# A nanobody against a TIGR01244 family sulfur transferase

The target is a TIGR01244 family sulfur transferase from Sphingomonadales, or possibly one domain of it: MILKKVELDTNFHVGTQAELSDIEALKAAGFEMIINNRPDGEVDGQPTSGEIAAAAEAAGLDYAHVPITHGISPSDVKAEIEALEKAGARKTYAFCRSGTRSTMLWALAHHEQGRDIDELRAKAEAAGYSLTPINHLL

The starting design is a nanobody: QLQLVESGGGLVQAGGSMRLSCAASGSISNLSDGWHRQAPGKQRELVAAIHDDFTLYDDSVKGRFTISRDNTKNTVYLQMNSLKVEDTAVYYCARSPEKKPTQFYWGQGTQVTVSS

A model of the two together, with the target as the first chain:
């Protein structure tokens, strides 16, 4: 699978599953933080959170695992806020299978912290993602 | 104009199951469907939402409630299992259009009462 990534916000990119071989390329491209929003074991051959964490450490990137499947809870949003705080202003890649869950969780975390929802929608739409699935949380 | 009609509420014993239905007259595409509830003396809260294959659940109902949608019937369902007294509330279905996400369409609500 070819890594597809897109800038969603300043220093924040979302996209498809990072393979272990992508981690050093992400570092070379200036990324310093990885947020994995994908639960382990969704498909055969998927790198585990532990494998990605080890590759990130070896390449000098920071790492957080905030997995979600088909639902987002208040505790998931809190965990994403903590991951974003850990990342700070550093260039960050967040992924799930396609980037959709990562985008929705990013939006909920920023909305919880007071960012304007119209701004968040505009950024998501520009990146090719819809926030319609989370309308009831906004 | 879109109208939403809930059905399936009533009285049920704790530990029991109930299925709520929300049928819509009229069609609007790109909707996020949801169920909200309001217990006596409390604010209305989101229970579950669905858009396409993506679902959302409040932590208090996760694993017990299942939201689903039948597009051919323009109907959304809430399957409620392992019901608790704390689930007692008026349940409202709601729909949110993509382009006007703060302009929800609401049903009139259906009472769910869980007895111990």

The structures and binding effects described here are computed predictions, not experimental findings. Residues are numbered sequentially along each chain, without an antibody scheme.

The nanobody sits across two stretches of the target. One is the helical segment from Thr132 to Leu137, where target His136 is surrounded by binder Ser32 and Gly34 of CDR1, His36 and Leu46 of the framework, Ala49 of CDR2 and Phe104 of CDR3. The other is the loop from His70 to Ser73, which leads into a helix at Pro74. CDR2 spans the two stretches, while CDR3 also reaches target Asn135 and Arg121. Each round alters the best design so far, called the reference, and is compared with it.

Round 1. S32G/F104H removes the side chain of binder Ser32 and makes Phe104 more polar. The serine rests on target Thr132 and hydrogen-bonds to its backbone, and both residues contact target His136. With these changes included, the binder is predicted to fall far short of the reference. No reliable pose emerges, though the loss of a hydrogen bond and some nonpolar packing is a plausible cause.

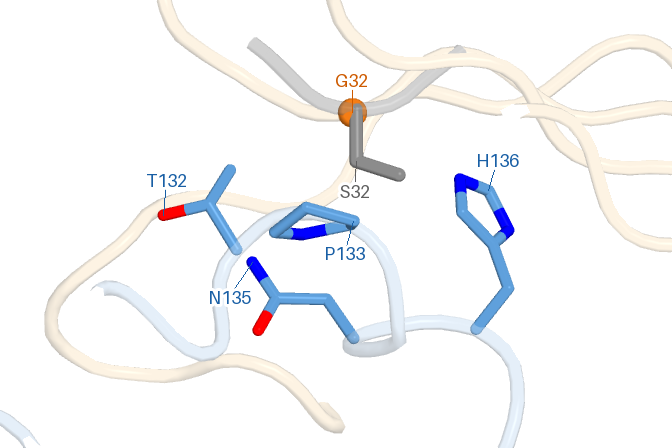
S32G is overlaid on the reference pose near target Thr132, Pro133, Asn135 and His136, with the old side chain gray, the new residue orange and the target's residues blue. In every panel, a dashed line is a polar contact in that particular model; a bond that most other predictions lack is treated as absent in the text.

Round 2. D33Y/G34S enlarges two CDR1 residues: Asp33, which grazes target His136, and Gly34, whose backbone hydrogen-bonds to it. Predicted binding after these changes is far worse than that of the reference. The variant cannot be placed with confidence. Glycine may allow a close approach that serine obstructs, but the tyrosine could also be responsible.

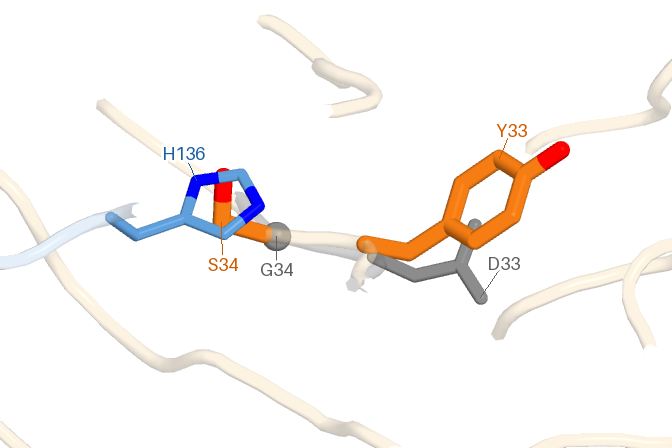
D33Y/G34S is overlaid on the reference pose beside target His136.

Round 3. S32Y/A49V adds bulk at binder Ser32, next to target Thr132, and at Ala49, which lies against target His136. Swapping in this pair is expected to leave a much weaker binder. The new contacts are uncertain, and either side chain may be too large for the space along the helix.

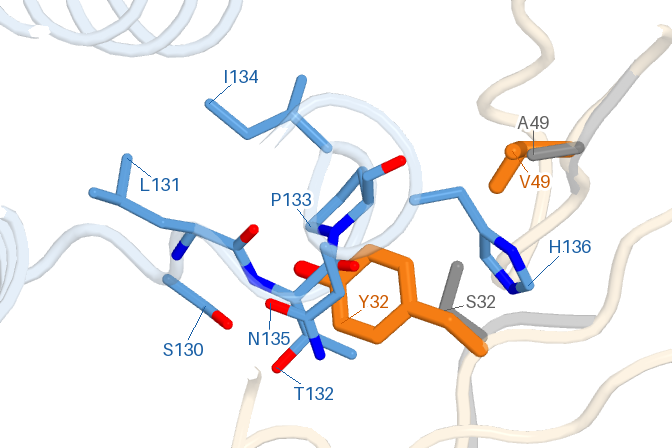
S32Y/A49V is overlaid on the reference pose along target Ser130 to His136.

Round 4. G34A/S96T adds one methyl group each to binder Gly34 and Ser96, the hydrogen-bond partners of target His136 and Asn135 respectively. The variant loses much of its predicted affinity and has no dependable pose. So large an effect from such small additions suggests a tight fit at one or both positions.

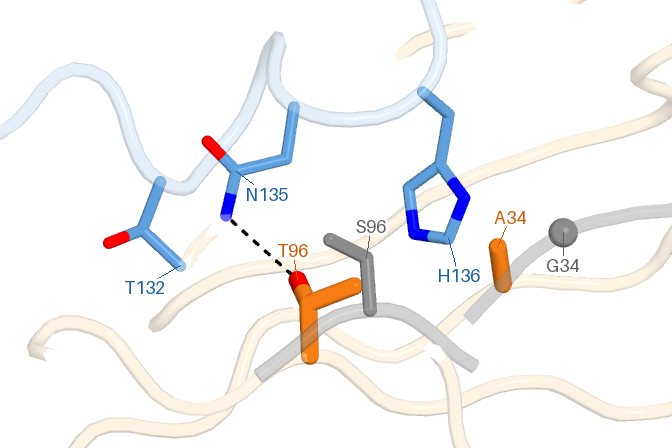
G34A/S96T is shown with target Thr132, Asn135 and His136.

Round 5. S96D/P101S alters CDR3, where Ser96 hydrogen-bonds to target Asn135 and Pro101 leans on target Arg121 and Asn135. As long as it carries this pair, the binder is predicted to underperform the reference. Its placement is unclear. Aspartate may substitute poorly for a hydroxyl, or removing proline may loosen the loop.

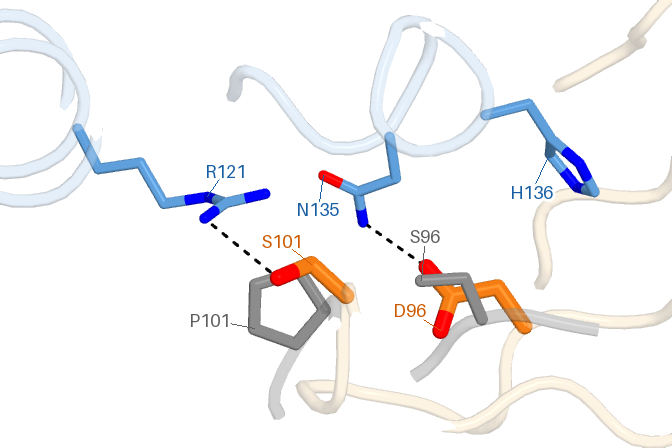
S96D/P101S is shown with target Arg121, Asn135 and His136.

Round 6. D33H/T55A replaces binder Asp33, at the fringe of target His136, and Thr55, which hydrogen-bonds to the backbone of target His70 and Gly71. Modelled binding is on par with that of the reference, which remains the starting design. Ala55 only brushes the target loop, but binder Ser32 gains a hydrogen bond to target His136 and binder Lys62 a salt bridge to target Asp76. These gains may offset the loss.

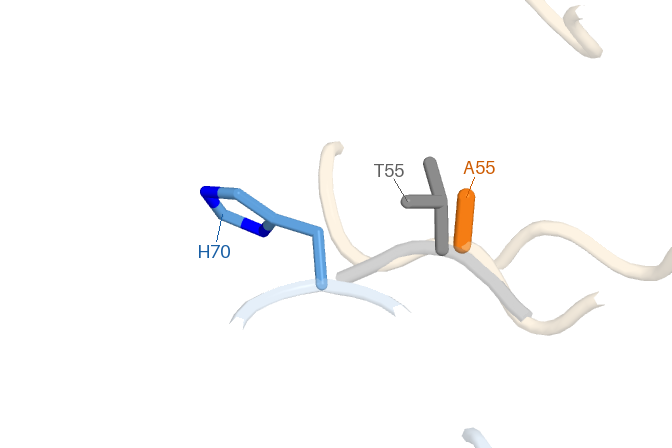
T55A is shown beside target His70.

Round 7. L56W/Y57F changes two CDR2 neighbours. Leu56 nestles among target Ile72, Ile134 and Leu137, while Tyr57 scarcely reaches target Ile72 and Ser73. Swapping in the pair is predicted to give a much stronger binder, and it becomes the reference. Trp56 covers target Ile72, Pro74 and Leu137, and Phe57 pairs its backbone with that of Ile72. Binder Phe54 and Thr55 give up contacts with target His70, while new contacts form at target Gly71, Ser75 and Ile134. A broad ring on this hydrophobic patch and a rearranged backbone pairing probably help, though the two changes cannot be separated.

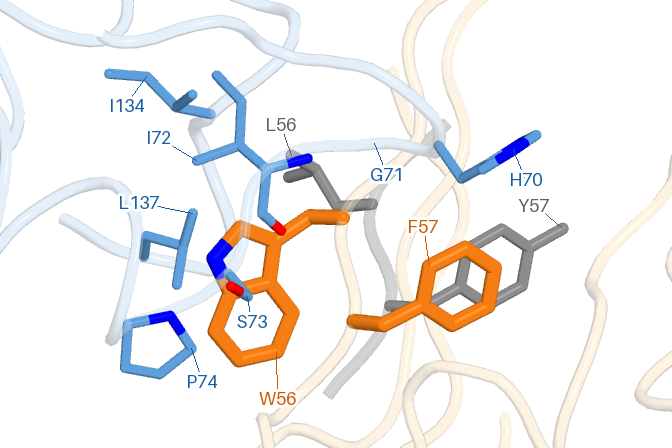
L56W/Y57F is shown with target His70 to Pro74, Ile134 and Leu137.

Round 8. H51F/F57Y replaces binder His51, which lies on target Thr132 and Pro133, and restores the hydroxyl at position 57, the backbone partner of target Ile72. The variant suffers a large loss of predicted affinity. Both positions keep their contacts, and binder Asp59 merely parts from target Ser75, so the contacts do not explain the size of the drop.

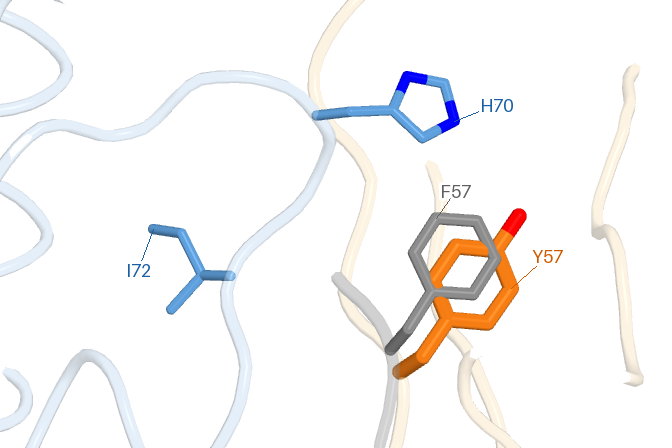
F57Y is shown with target His70 and Ile72.

Round 9. D58G/A94V alters two marginal binder residues, Asp58 near target Pro74 and Ala94 near target His136. With both changes included, the binder is expected to track the reference closely, and neither is carried forward. Val94 now presses on His136 and binder Pro101 on target Asn135, but binder His36 and Ser96 lose their hydrogen bonds to those residues. Packing appears to be traded for polar contacts.

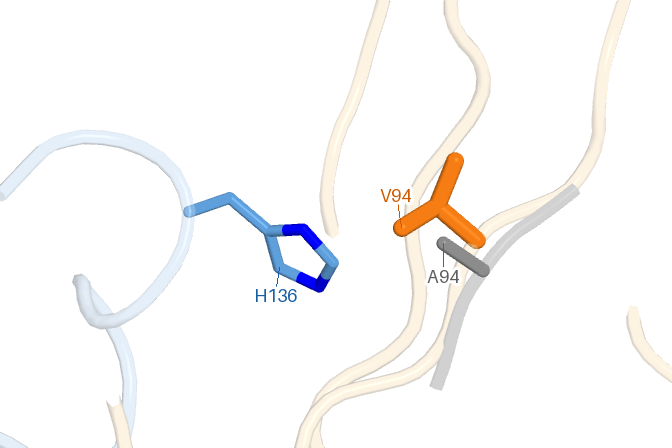
A94V is shown beside target His136.

Round 10. G34R/H51Y puts large side chains in place of binder Gly34, bonded to target His136, and His51, seated on target Thr132 and Pro133. Computed binding is far worse than that of the reference, with no trustworthy pose. Crowding at position 34 would agree with rounds 2 and 4, and a poor fit for a six-membered ring at 51 with round 8.

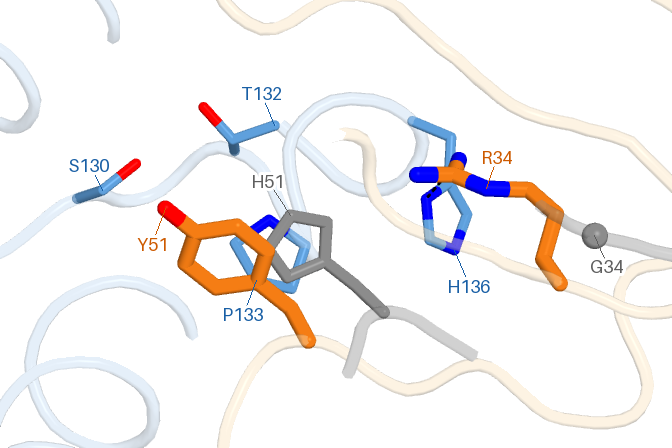
G34R/H51Y is shown with target Ser130, Thr132, Pro133 and His136.

Round 11. D33L/H51M substitutes nonpolar side chains for binder Asp33, at the edge of target His136, and His51, over target Thr132 and Pro133. The swap is predicted to leave a stronger binder, which becomes the reference. Both positions touch the same residues as before, but binder Pro97, Glu98 and Lys99 gain backbone hydrogen bonds to target Asn135, Thr132 and Arg121 respectively. Flexible methionine may fit the helix better, or losing the charge at 33 may let CDR3 settle closer.

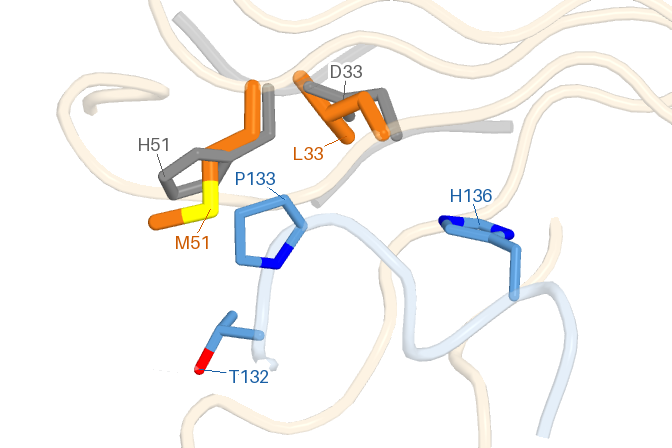
D33L/H51M is shown with target Thr132, Pro133 and His136.

Round 12. E98S/F104V shortens two CDR3 residues. Glu98 bonds through its backbone to target Thr132, and Phe104 covers target Asn135 and His136. The variant loses affinity sharply in the prediction, and the pose shifts. Ser98 only skims His136, Val104 has no lasting contact, and binder Ser32 loses its hold on Thr132 and His136. The phenyl ring may brace this region, as round 1 also suggests, but neither round isolates it.

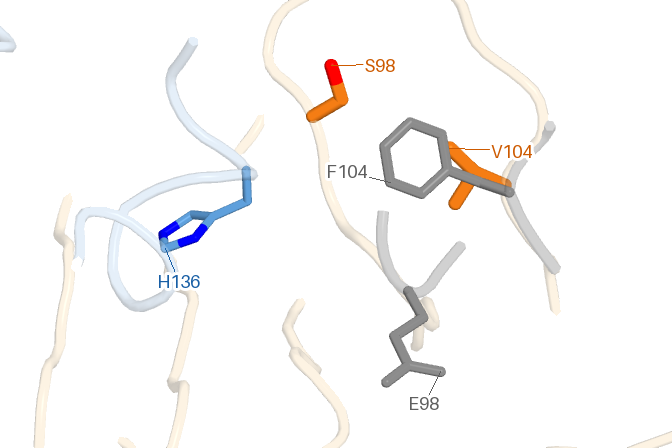
E98S/F104V is shown near target His136, with the reference overlaid on the variant's pose.

Round 13. W56Y/S96L changes binder Trp56, on target Ile72, Pro74 and Leu137, and Ser96, hydrogen-bonded to target Asn135. With this pair in place, the binder is predicted to trail the reference by a wide margin. No clear pose is found. Leucine cannot make the serine's side-chain hydrogen bond, and tyrosine may bring a hydroxyl into nonpolar surroundings.

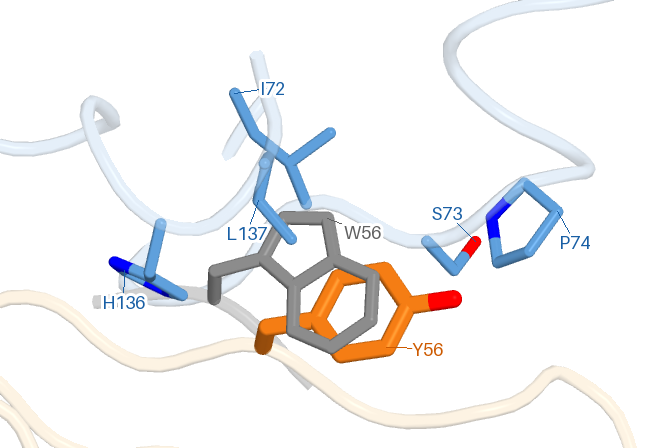
W56Y is shown with target Ile72, Ser73, Pro74, His136 and Leu137.

Round 14. S32F/F57H replaces binder Ser32, which links target Thr132 and His136, and Phe57, which rests on target His70 and pairs with the Ile72 backbone. Predicted binding afterwards is much poorer than that of the reference, and the contacts cannot be assigned. A ring at 32 may crowd the helix, as proposed in round 3, although the polar His57 could contribute.

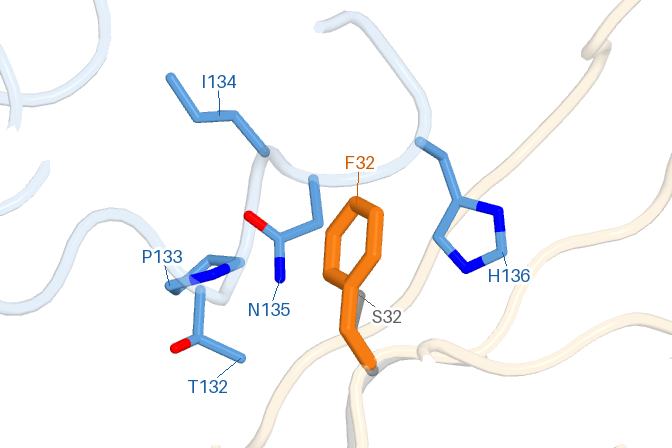
S32F is overlaid on the reference pose along target Thr132 to His136.

Round 15. S32D/T55Y puts a charge at binder Ser32, against target Thr132, and a ring at Thr55, now a backbone partner of target Ile72. Swapping these in is expected to leave a far weaker binder, with no settled pose. Unlike serine, a charged aspartate side chain cannot donate a hydrogen bond to a backbone carbonyl, which may account for part of the loss.

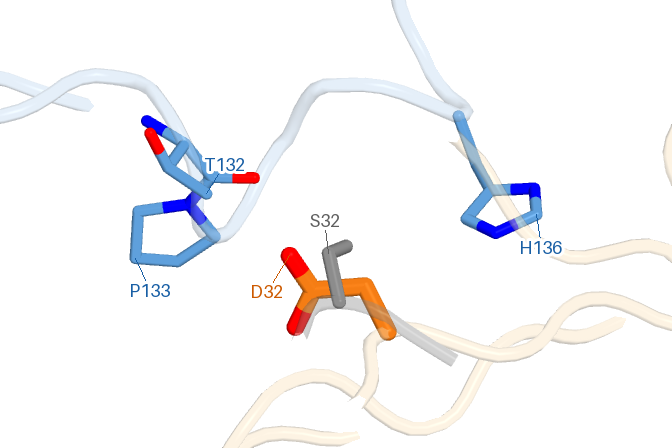
S32D is shown with target Thr132, Pro133 and His136.

Round 16. F54I/W56F trims two hydrophobic CDR2 residues. Phe54 touches target Ile72, Met104, Pro133 and Ile134, and Trp56 touches target Ile72, Pro74 and Leu137. The variant gains predicted affinity and becomes the reference. Ile54 meets target Thr100 and Pro133, while Phe56 sits among target Ile72, Pro133, Ile134 and Leu137. The smaller residue at 54 may let the ring at 56 seat closer to the helix, outweighing hydrogen bonds lost by binder Ser32, Gly34 and Lys99.

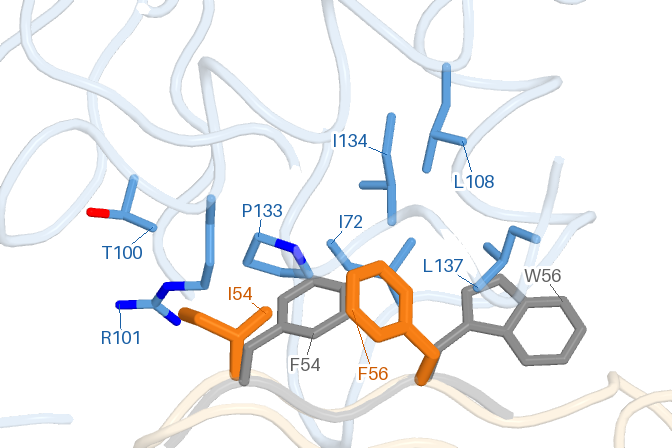
F54I/W56F is shown with target residues including Ile72, Thr100, Pro133, Ile134 and Leu137.

Round 17. G34P/D58R alters binder Gly34 and Asp58, which at this stage lightly touch target His136 and Pro74 respectively. As long as both changes are included, the binder is predicted to underperform the reference severely. Arg58 stays marginal and Pro34 makes no stable contact. CDR2 gains some packing, but binder Ser32, His36 and Leu46 each lose a contact with target His136. Proline, which is rigid and lacks a backbone NH, may distort the surface that receives this histidine.

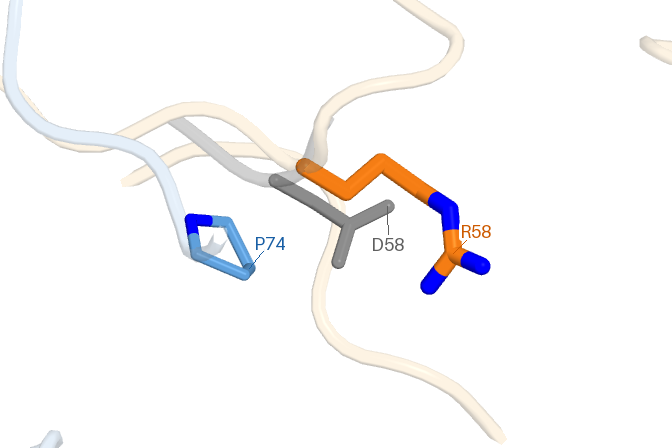
D58R is shown beside target Pro74.

The best design is that of round 16. It carries D33L/H51M/F54I/L56F/Y57F relative to the start and is predicted to bind far better, through a confidently modelled interface. Its sequence is: QLQLVESGGGLVQAGGSMRLSCAASGSISNLSLGWHRQAPGKQRELVAAIMDDITFFDDSVKGRFTISRDNTKNTVYLQMNSLKVEDTAVYYCARSPEKKPTQFYWGQGTQVTVSS

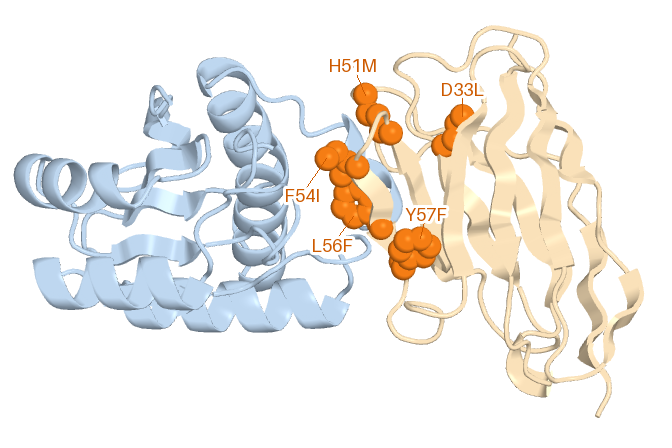
The final complex is shown with the target pale blue, the binder pale orange and the side chains that differ from the start as orange spheres.

The predictions favor a binder that fits closely around target His136 and Asn135. On the binder, that means small residues at Ser32, Gly34, Ala49 and Ser96, a hydrogen-bonding His36, and nonpolar cover from Leu46 and Phe104. In CDR2 they favor flexible Met51 over target Thr132 and Pro133, compact Ile54, and aromatic Phe56 in the hydrophobic patch between target Ile72 and Leu137, with binder Thr55 and Phe57 pairing with the Ile72 backbone. At the polar rim, binder Asp59 hydrogen-bonds to target Ser73 and Ser75, and binder Lys62 and Lys99 form salt bridges with target Asp76 and Glu125.

Because the changes all come in pairs, the cautions rest on patterns. Binder position 33 accepts varied side chains, whereas every variant that alters Ser32, Gly34, Ser96 or Phe104 loses predicted affinity, as do both with a six-membered ring at 51. The predictions favor avoiding those changes and refining the hydrophobic fit of CDR2.